A tyrosine with a glutamate beside it marks one end of the binding site on the MafI family immunity protein from Suttonella indologenes. From there, a largely helical surface stretches away, with acidic side chains scattered among hydrophobic ones. The partner is an 89-residue minibinder that meets this surface mainly with its first two helices. Every structure and every verdict on binding here comes from computation, and none from experiment.

Target sequence: MMIARIVRNLKIKNKLLFIFDKYKEQFSKTDLPYFINDEIELVEYGEYAIALENFCSNLYEFNVKIFQEDLEIIKECATLMKLKEETWNFIETI

Starting binder: MSEEEEELEKAKIKVNHIKDKLDERIRRFVKRVEENGHDPEILERIVKILEKNFDHVNSLMRRAGIPESESLNEAMRLLREVAERVKRQ

Here is the predicted structure of the unmutated complex.
Amino acid sequence: MMIARIVRNLKIKNKLLFIFDKYKEQFSKTDLPYFINDEIELVEYGEYAIALENFCSNLYEFNVKIFQEDLEIIKECATLMKLKEETWNFIETI
Amino acid sequence: MSEEEEELEKAKIKVNHIKDKLDERIRRFVKRVEENGHDPEILERIVKILEKNFDHVNSLMRRAGIPESESLNEAMRLLREVAERVKRQ
């Protein structure tokens, strides 16, 4: 149903942008500061799964630990997009 | 095994994990584009982003002493191929 999918997608989009903005500064100091901007661009194109997966891989690569409540947001987004637990199960929390 | 050898092995495991996730991510996206189509201009931009990821992962693999992945190379070729087909339509 179109309306339900639009609401679901907006929910995912808002949650991803919140998380990406929250952790943006932690990536700005890496050798690859463009990573977070690329993830935001993917969200703007509606490619939420690629954006989330890239973000999670970047957390792993750079050993970024996140708050538990933020991991719950990532899990919720992954569930809404029907992504496997392997998308986030390696993420370490504070 | 020495502490240095242990750290190299951990790095290889980490990089291989990152590589495997990118391989899967690209292939799943290619399948979705093949099944549903895509906006050709936006698809071209997405391909450029994934190419940056691909180049970065290859750099990580090279630094870790991991040979090029035939599977990942094929995934990237499939992505470029589907993007070209969409552009021609």

The tyrosine and glutamate are the target's Tyr60 and Glu61. Every swap is in the binder, and each round is built on and compared with the incumbent, the best design so far.

Round 1 makes Ile49Lys + Leu78Lys, and the predicted effect is positive. On helix 2, Ile49 rests against target Asp38, Glu41 and Leu42. Lysine keeps that packing, and its charged tip adds salt bridges to both acids. Position 78, on helix 3, has no lasting contact with the target before or after. Position 49 is the likelier source of the gain, though the pair cannot establish that. Both swaps enter the incumbent.

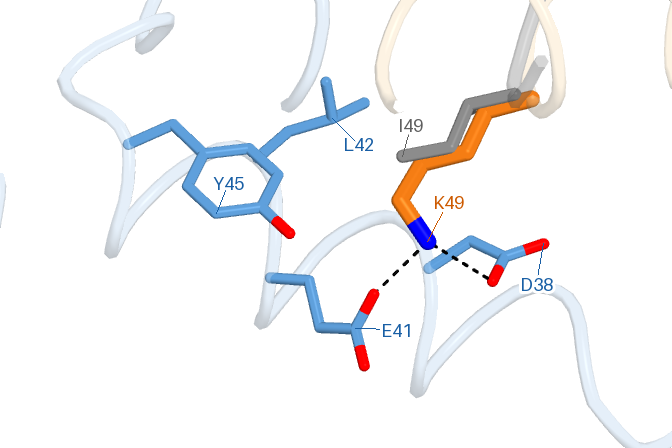
Ile49Lys beside target Asp38, Glu41, Leu42 and Tyr45, with the old side chain gray, the new one orange and target residues blue. These views use one predicted model apiece and draw its polar contacts as dashes; the description keeps to bonds found in a majority of the models.

In round 2, Phe29Tyr + Ile46Gln + His56Lys scores far below the incumbent. The model cannot place this variant reliably, so its contacts are unknown. In the incumbent, Phe29 lies on target Glu47 and Ile50, Ile46 on target Leu42 and Glu47, and His56 on target Leu32, Phe35 and Glu61, also hydrogen bonding to that glutamate. Added polarity at these packed positions may be the cost, but no single swap can be blamed.

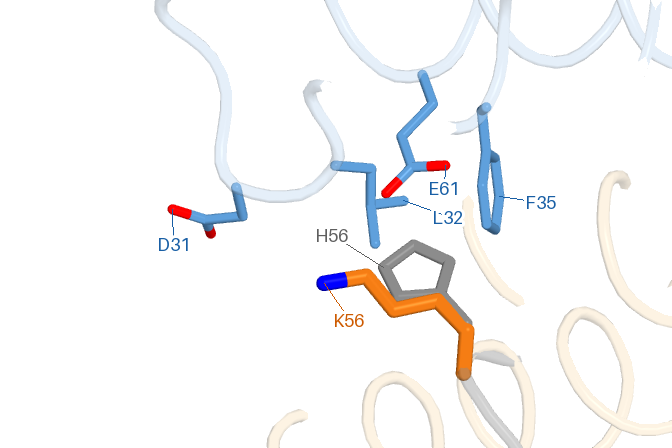
His56Lys, laid onto the earlier pose, with target Leu32, Phe35 and Glu61.

Round 3 tries Lys49Ile, with a negative predicted effect. Isoleucine still covers target Asp38, Glu41 and Leu42, but the salt bridges disappear. Because binder Lys78 stays in place, this isolates position 49 and suggests that lysine's charge is useful in this background.

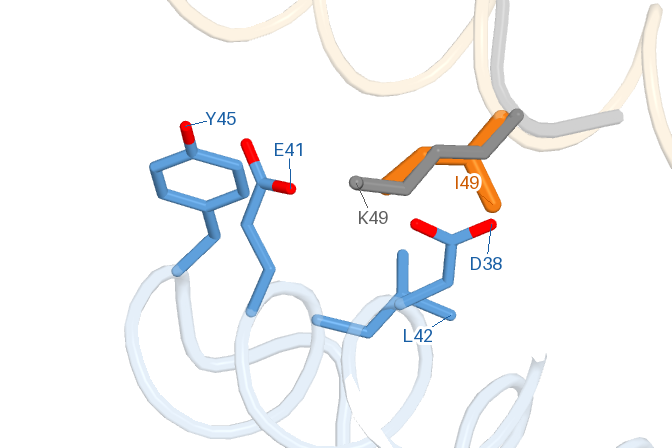
Lys49Ile near target Asp38, Glu41, Leu42 and Tyr45.

Lys14Ile, in round 4, has a strongly negative predicted effect and leaves no dependable model of the complex. From helix 1, Lys14 lies along target Tyr60 and Glu61, hydrogen bonding to their backbone and to target Asn63. Isoleucine is shorter and has no side-chain donor, so the loss of these bonds is a plausible cause.

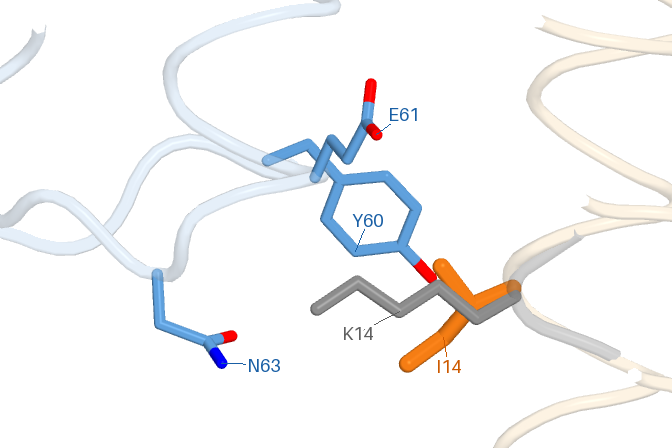
Lys14Ile, overlaid on the earlier pose, with target Tyr60, Glu61 and Asn63.

Round 5 brings Lys49Arg, which falls far below the incumbent. Arginine keeps the salt bridges to target Asp38 and Glu41 but packs only on Asp38, giving up Glu41 and Leu42. Positive charge alone is evidently insufficient, and the broad guanidinium group may fit less well than lysine's slender tip.

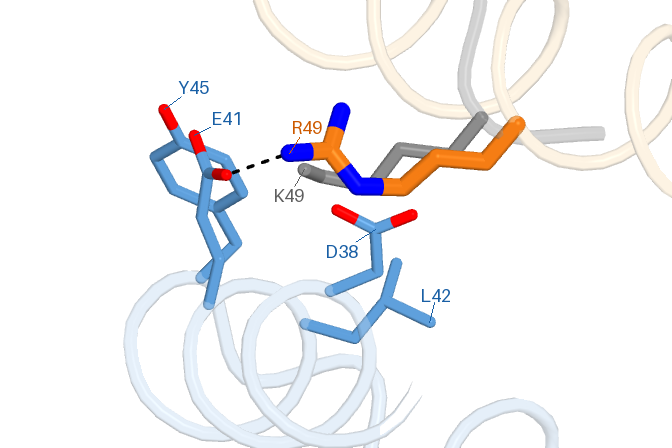
Lys49Arg with target Asp38, Glu41, Leu42 and Tyr45.

For round 6, Lys14Leu + Lys52Arg + Leu60Phe, the predicted effect is strongly negative. Leu14 packs on target Tyr60 and Phe90 but forfeits the lysine's hydrogen bonds. Arg52 preserves the salt bridge to target Asp38, and Phe60 leans on target Tyr60 and Glu61, where leucine only grazed Glu61. Binder Ile46 picks up target Tyr45, while binder His17, Ile18 and Lys21 each lose some contact. The missing Lys14 bonds are a reasonable suspect, given round 4, though the other swaps may contribute.

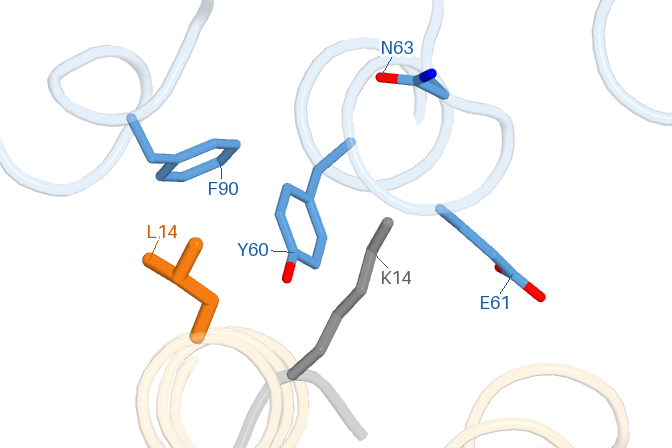
Lys14Leu among target Tyr60, Glu61, Asn63 and Phe90.

Round 7 pairs Arg25Leu + Ile46His and lands far below the incumbent, with no trustworthy placement. Arg25 reaches from helix 1 to the middle of the site, packing on target Ile50, Glu53 and Asn54, forming a salt bridge with Glu53 and hydrogen bonding to its backbone, Asn54 and Ser57. Leucine cannot supply those polar links, and histidine puts a polar ring where Ile46 meets target Leu42. Either could account for the drop.

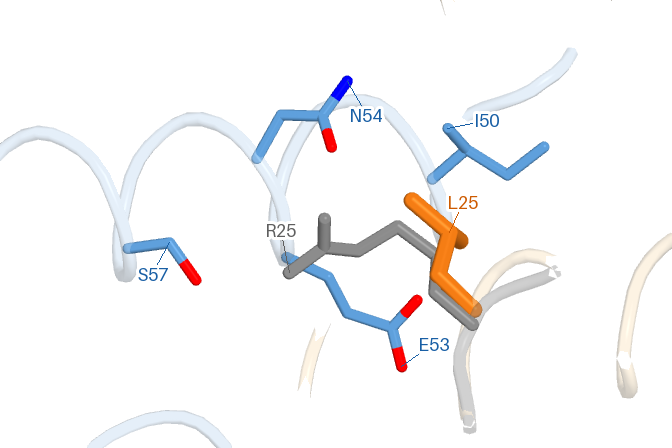
Arg25Leu, laid onto the earlier pose, with target Ile50, Glu53, Asn54 and Ser57.

Lys14Thr + His56Ile follows in round 8, and its predicted effect is strongly negative. The binder's position is too uncertain to read. Both original residues hydrogen bond to target Glu61, Lys14 through that residue's backbone. Threonine is probably too short to substitute and isoleucine's side chain cannot hydrogen bond, so the pair may loosen this whole end.

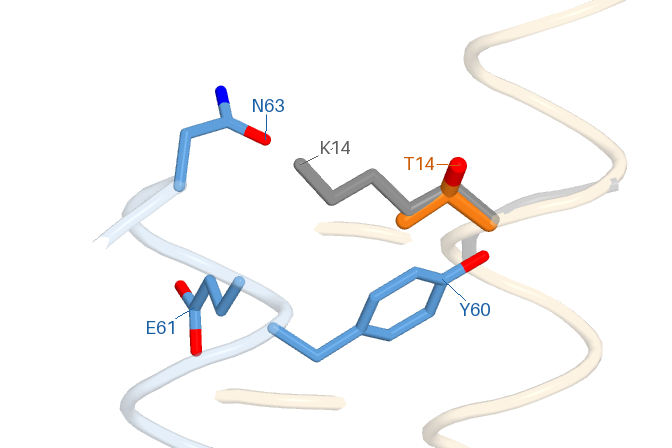
Lys14Thr, overlaid on the earlier pose, with target Tyr60, Glu61 and Asn63.

Round 9 tests His56Tyr alone, and it scores far below the incumbent. Tyrosine still packs on and hydrogen bonds to target Glu61, but no longer touches target Leu32 or Phe35. Farther off, binder Arg25 loses its salt bridge and backbone hydrogen bond to target Glu53. The larger ring seems to fit poorly where histidine serves polar and hydrophobic neighbors at once.

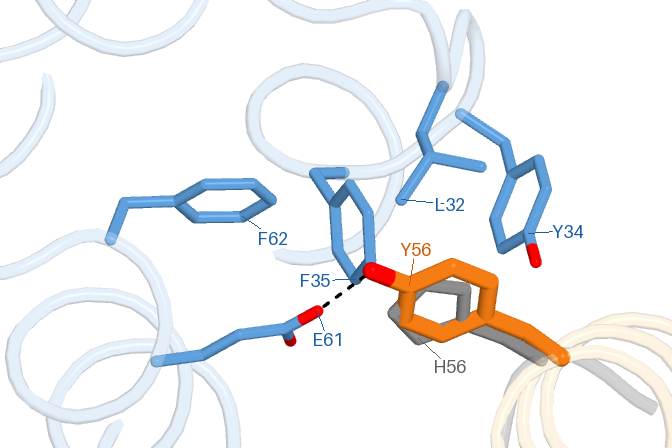
His56Tyr with target Leu32, Tyr34, Phe35, Glu61 and Phe62.

The predicted effect of Lys49Arg + Asn53Thr, round 10, is negative. Arg49 again packs only on target Asp38, this time forming salt bridges with Asp38 and Glu39. Binder Asn53 merely brushes target Phe35 and Asn54, and threonine holds no contact. The lost packing at 49 echoes round 5, but the contacts do not show why this drop is smaller.

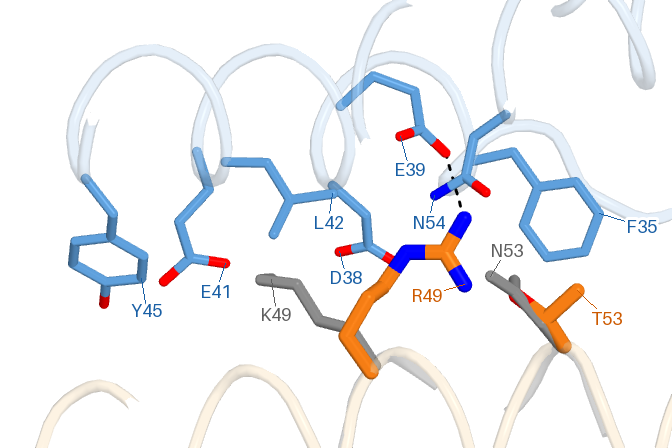
Lys49Arg + Asn53Thr near target Phe35, Asp38, Glu39, Glu41, Leu42 and Asn54.

Round 11 swaps one isomer for another, Ile46Leu, and the predicted effect is strongly negative. Leucine touches the same target residues, Leu42 and Glu47, yet binder Arg25 loses its salt bridge and backbone hydrogen bond to target Glu53. The different branching may shift how the helices sit, although the local contacts do not explain so large a loss.

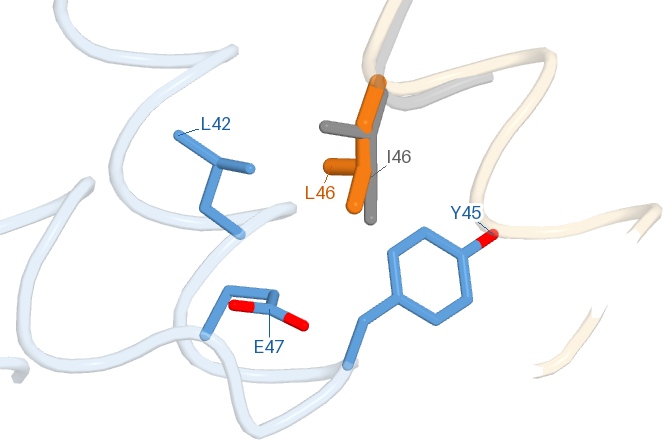
Ile46Leu against target Leu42, Tyr45 and Glu47.

In round 12, Ile18Ala + Arg25Lys + Leu60Ala comes in far below the incumbent. Ile18 packs on target Tyr60 and Glu61, whereas alanine scarcely reaches Glu61. Lys25 retains only target Asn54 from arginine's network, and Ala60 gives up leucine's faint touch on target Glu61. Binder Lys14 also loses its hydrogen bond to the target Glu61 backbone. All three side chains shrink, and the thinner interface probably reflects their combined effect.

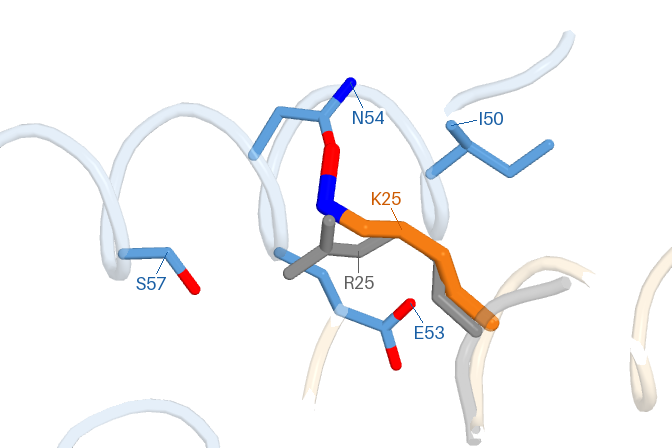
Arg25Lys with target Ile50, Glu53, Asn54 and Ser57.

Round 13 combines Lys21Met + Arg25Trp + Lys49Glu, for a strongly negative predicted effect. No reliable complex emerges. Methionine cannot make Lys21's hydrogen bond to the target Glu86 backbone, tryptophan puts a bulky neutral ring in Arg25's polar surroundings, and Glu49 would face target Asp38 and Glu41. Removing positive charge opposite an acidic surface is a likely problem, but the shares cannot be separated.

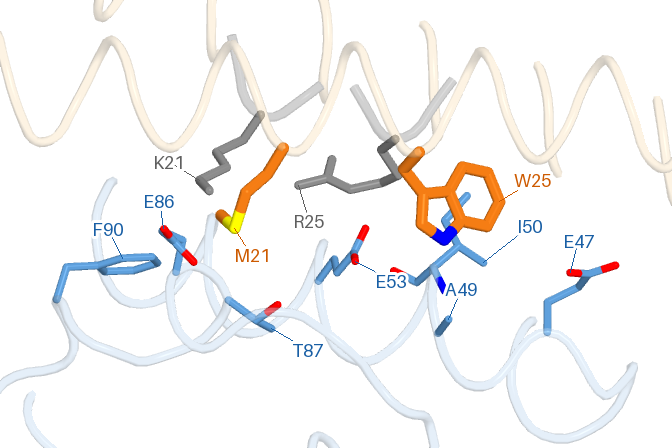
Arg25Trp + Lys21Met near target Glu47, Ile50, Glu53, Glu86 and Phe90.

Lys21Gly, round 14, scores above the incumbent. Glycine gives up the lysine's packing and backbone hydrogen bond at target Glu86, while binder Glu24, a turn along helix 1, gains a salt bridge to target Lys84. Binder Lys14 stops packing on target Glu61, and binder Arg25 loses target Ile50 and the Glu53 backbone. Removing a long cationic side chain may let the new ion pair form, though with so much lost the explanation is tentative. Gly21 is carried forward.

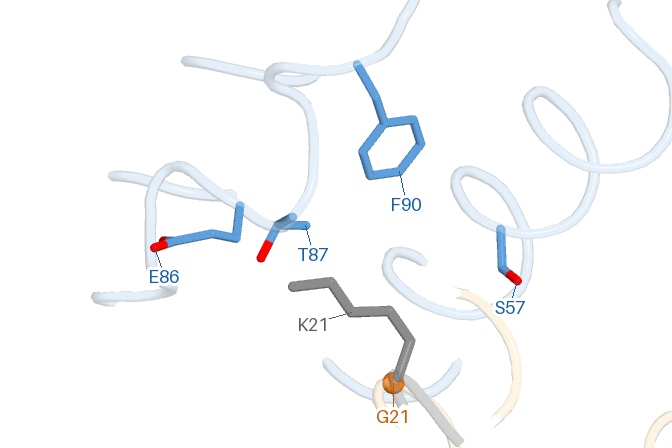
Lys21Gly with target Ser57, Glu86, Thr87 and Phe90.

With Glu24Arg + Ile42Met + Ile46Asp in round 15, the predicted effect is strongly negative, and the model finds no convincing arrangement. Arg24 reverses the charge that pairs with target Lys84. Met42 reshapes a side chain resting on target Tyr45, and Asp46 puts an acid where isoleucine covers target Leu42, Tyr45 and Glu47. Both new charges look unfavorable, but neither is tested alone.

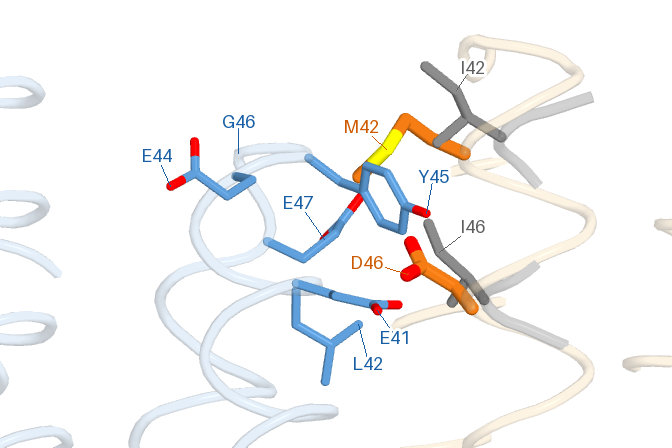
Ile46Asp + Ile42Met, laid onto the earlier pose, with target Glu41, Leu42, Tyr45 and Glu47.

Round 16 makes His17Phe + Arg32Glu + Lys49Ile, and the predicted effect is positive. Phe17 sits on target Tyr60 and Phe90 as histidine did, offering a more hydrophobic ring. Glu32 replaces a salt bridge to target Glu47 with a like charge nearby. Ile49 keeps its packing but sheds the salt bridges, while binder Arg45 gains one to target Glu41 and binder Asn53 hydrogen bonds to target Asn54. Since Lys49Ile was unfavorable alone in round 3, the gain may come from Phe17 or from Arg45 taking over, but neither is isolated. All three swaps join the incumbent.

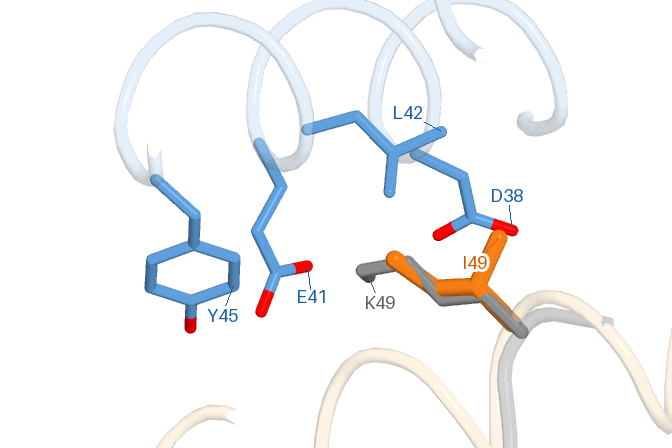
Lys49Ile beside target Asp38, Glu41, Leu42 and Tyr45.

Round 17, Ile18Leu, scores about level with the incumbent. Leucine keeps target Tyr60 and Glu61 and adds Ser57, while binder Leu60 loses its packing on target Glu61. Either isomer appears to fill this space adequately, and Ile18 stays.

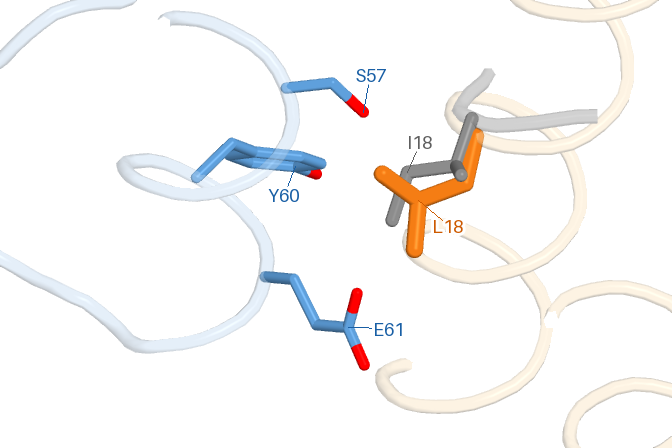
Ile18Leu against target Ser57, Tyr60 and Glu61.

For Glu32Val in round 18, the predicted effect is roughly neutral. Valine removes the like charge near target Glu47 and makes no lasting contact, while the binder's loop residue His38 loses its hydrogen bond to Glu47. These changes may cancel, or the repulsion may simply be weak. The incumbent keeps Glu32.

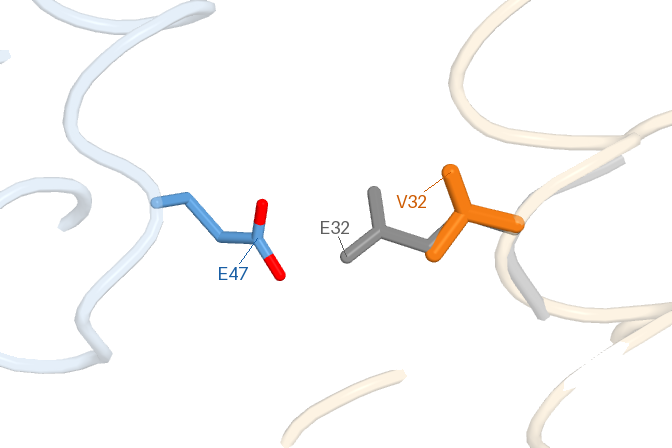
Glu32Val near target Glu47.

Round 19 tries Gly21Thr + Val30Ile + Val82Leu and roughly ties the incumbent. None of these positions, two on helix 1 and one on helix 3, holds a contact with the target before or after. Binder Arg25 regains packing on target Ile50 and its salt bridge to target Glu53, without a clear benefit. The swaps are not kept.

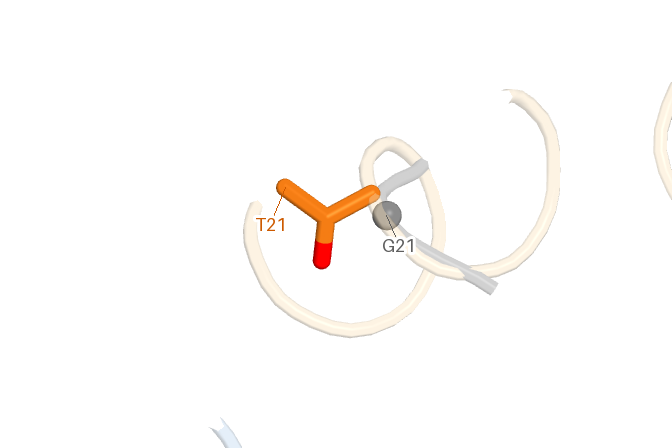
Gly21Thr, with no target residue close enough to be drawn.

The overall best is the round 16 design, which scores far above the start and has a confidently predicted interface. With position 49 back to isoleucine, its net changes are His17Phe + Lys21Gly + Arg32Glu + Leu78Lys.

Final binder: MSEEEEELEKAKIKVNFIKDGLDERIRRFVKEVEENGHDPEILERIVKILEKNFDHVNSLMRRAGIPESESLNEAMRKLREVAERVKRQ

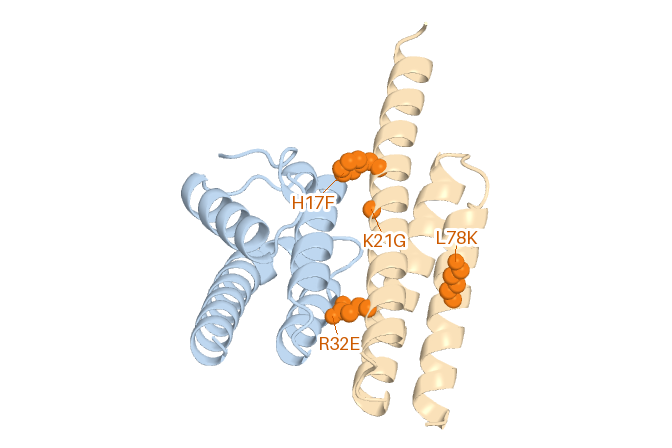
The whole final complex, with the target pale blue, the binder pale orange and side chains that differ from the start as orange spheres.

Around target Tyr60 and Glu61, the predictions favor a long hydrogen-bond donor and a compact polar ring, binder Lys14 and His56. Every variant replacing either falls far behind, including a single swap at each. Beside them, the best design has an aromatic ring at binder position 17, against target Tyr60 and Phe90, and either isoleucine or leucine serves at 18.

In the middle, the predictions favor keeping binder Arg25 against target Glu53 and Asn54, although its replacements all come with other swaps and its exact contacts vary. Binder Arg28 supplies a salt bridge to target Glu53. A small residue at binder position 21 suits the models, with binder Glu24 free to pair with target Lys84.

Toward target Leu42, Tyr45 and Ile50, the favored designs keep hydrophobic side chains at binder positions 29, 42 and 46, with isoleucine clearly preferred to leucine at 46. Target Asp38 and Glu41 are best met with both packing and positive charge, either from binder Lys49 or from Ile49 flanked by Arg45 and Lys52. The charge at binder position 32 seems to matter little. The predictions argue against arginine at 49, tyrosine at 56 and trading the hydrogen bonds of Lys14 for hydrophobic bulk, and, less directly, against polar residues at 46 or an acid at 49.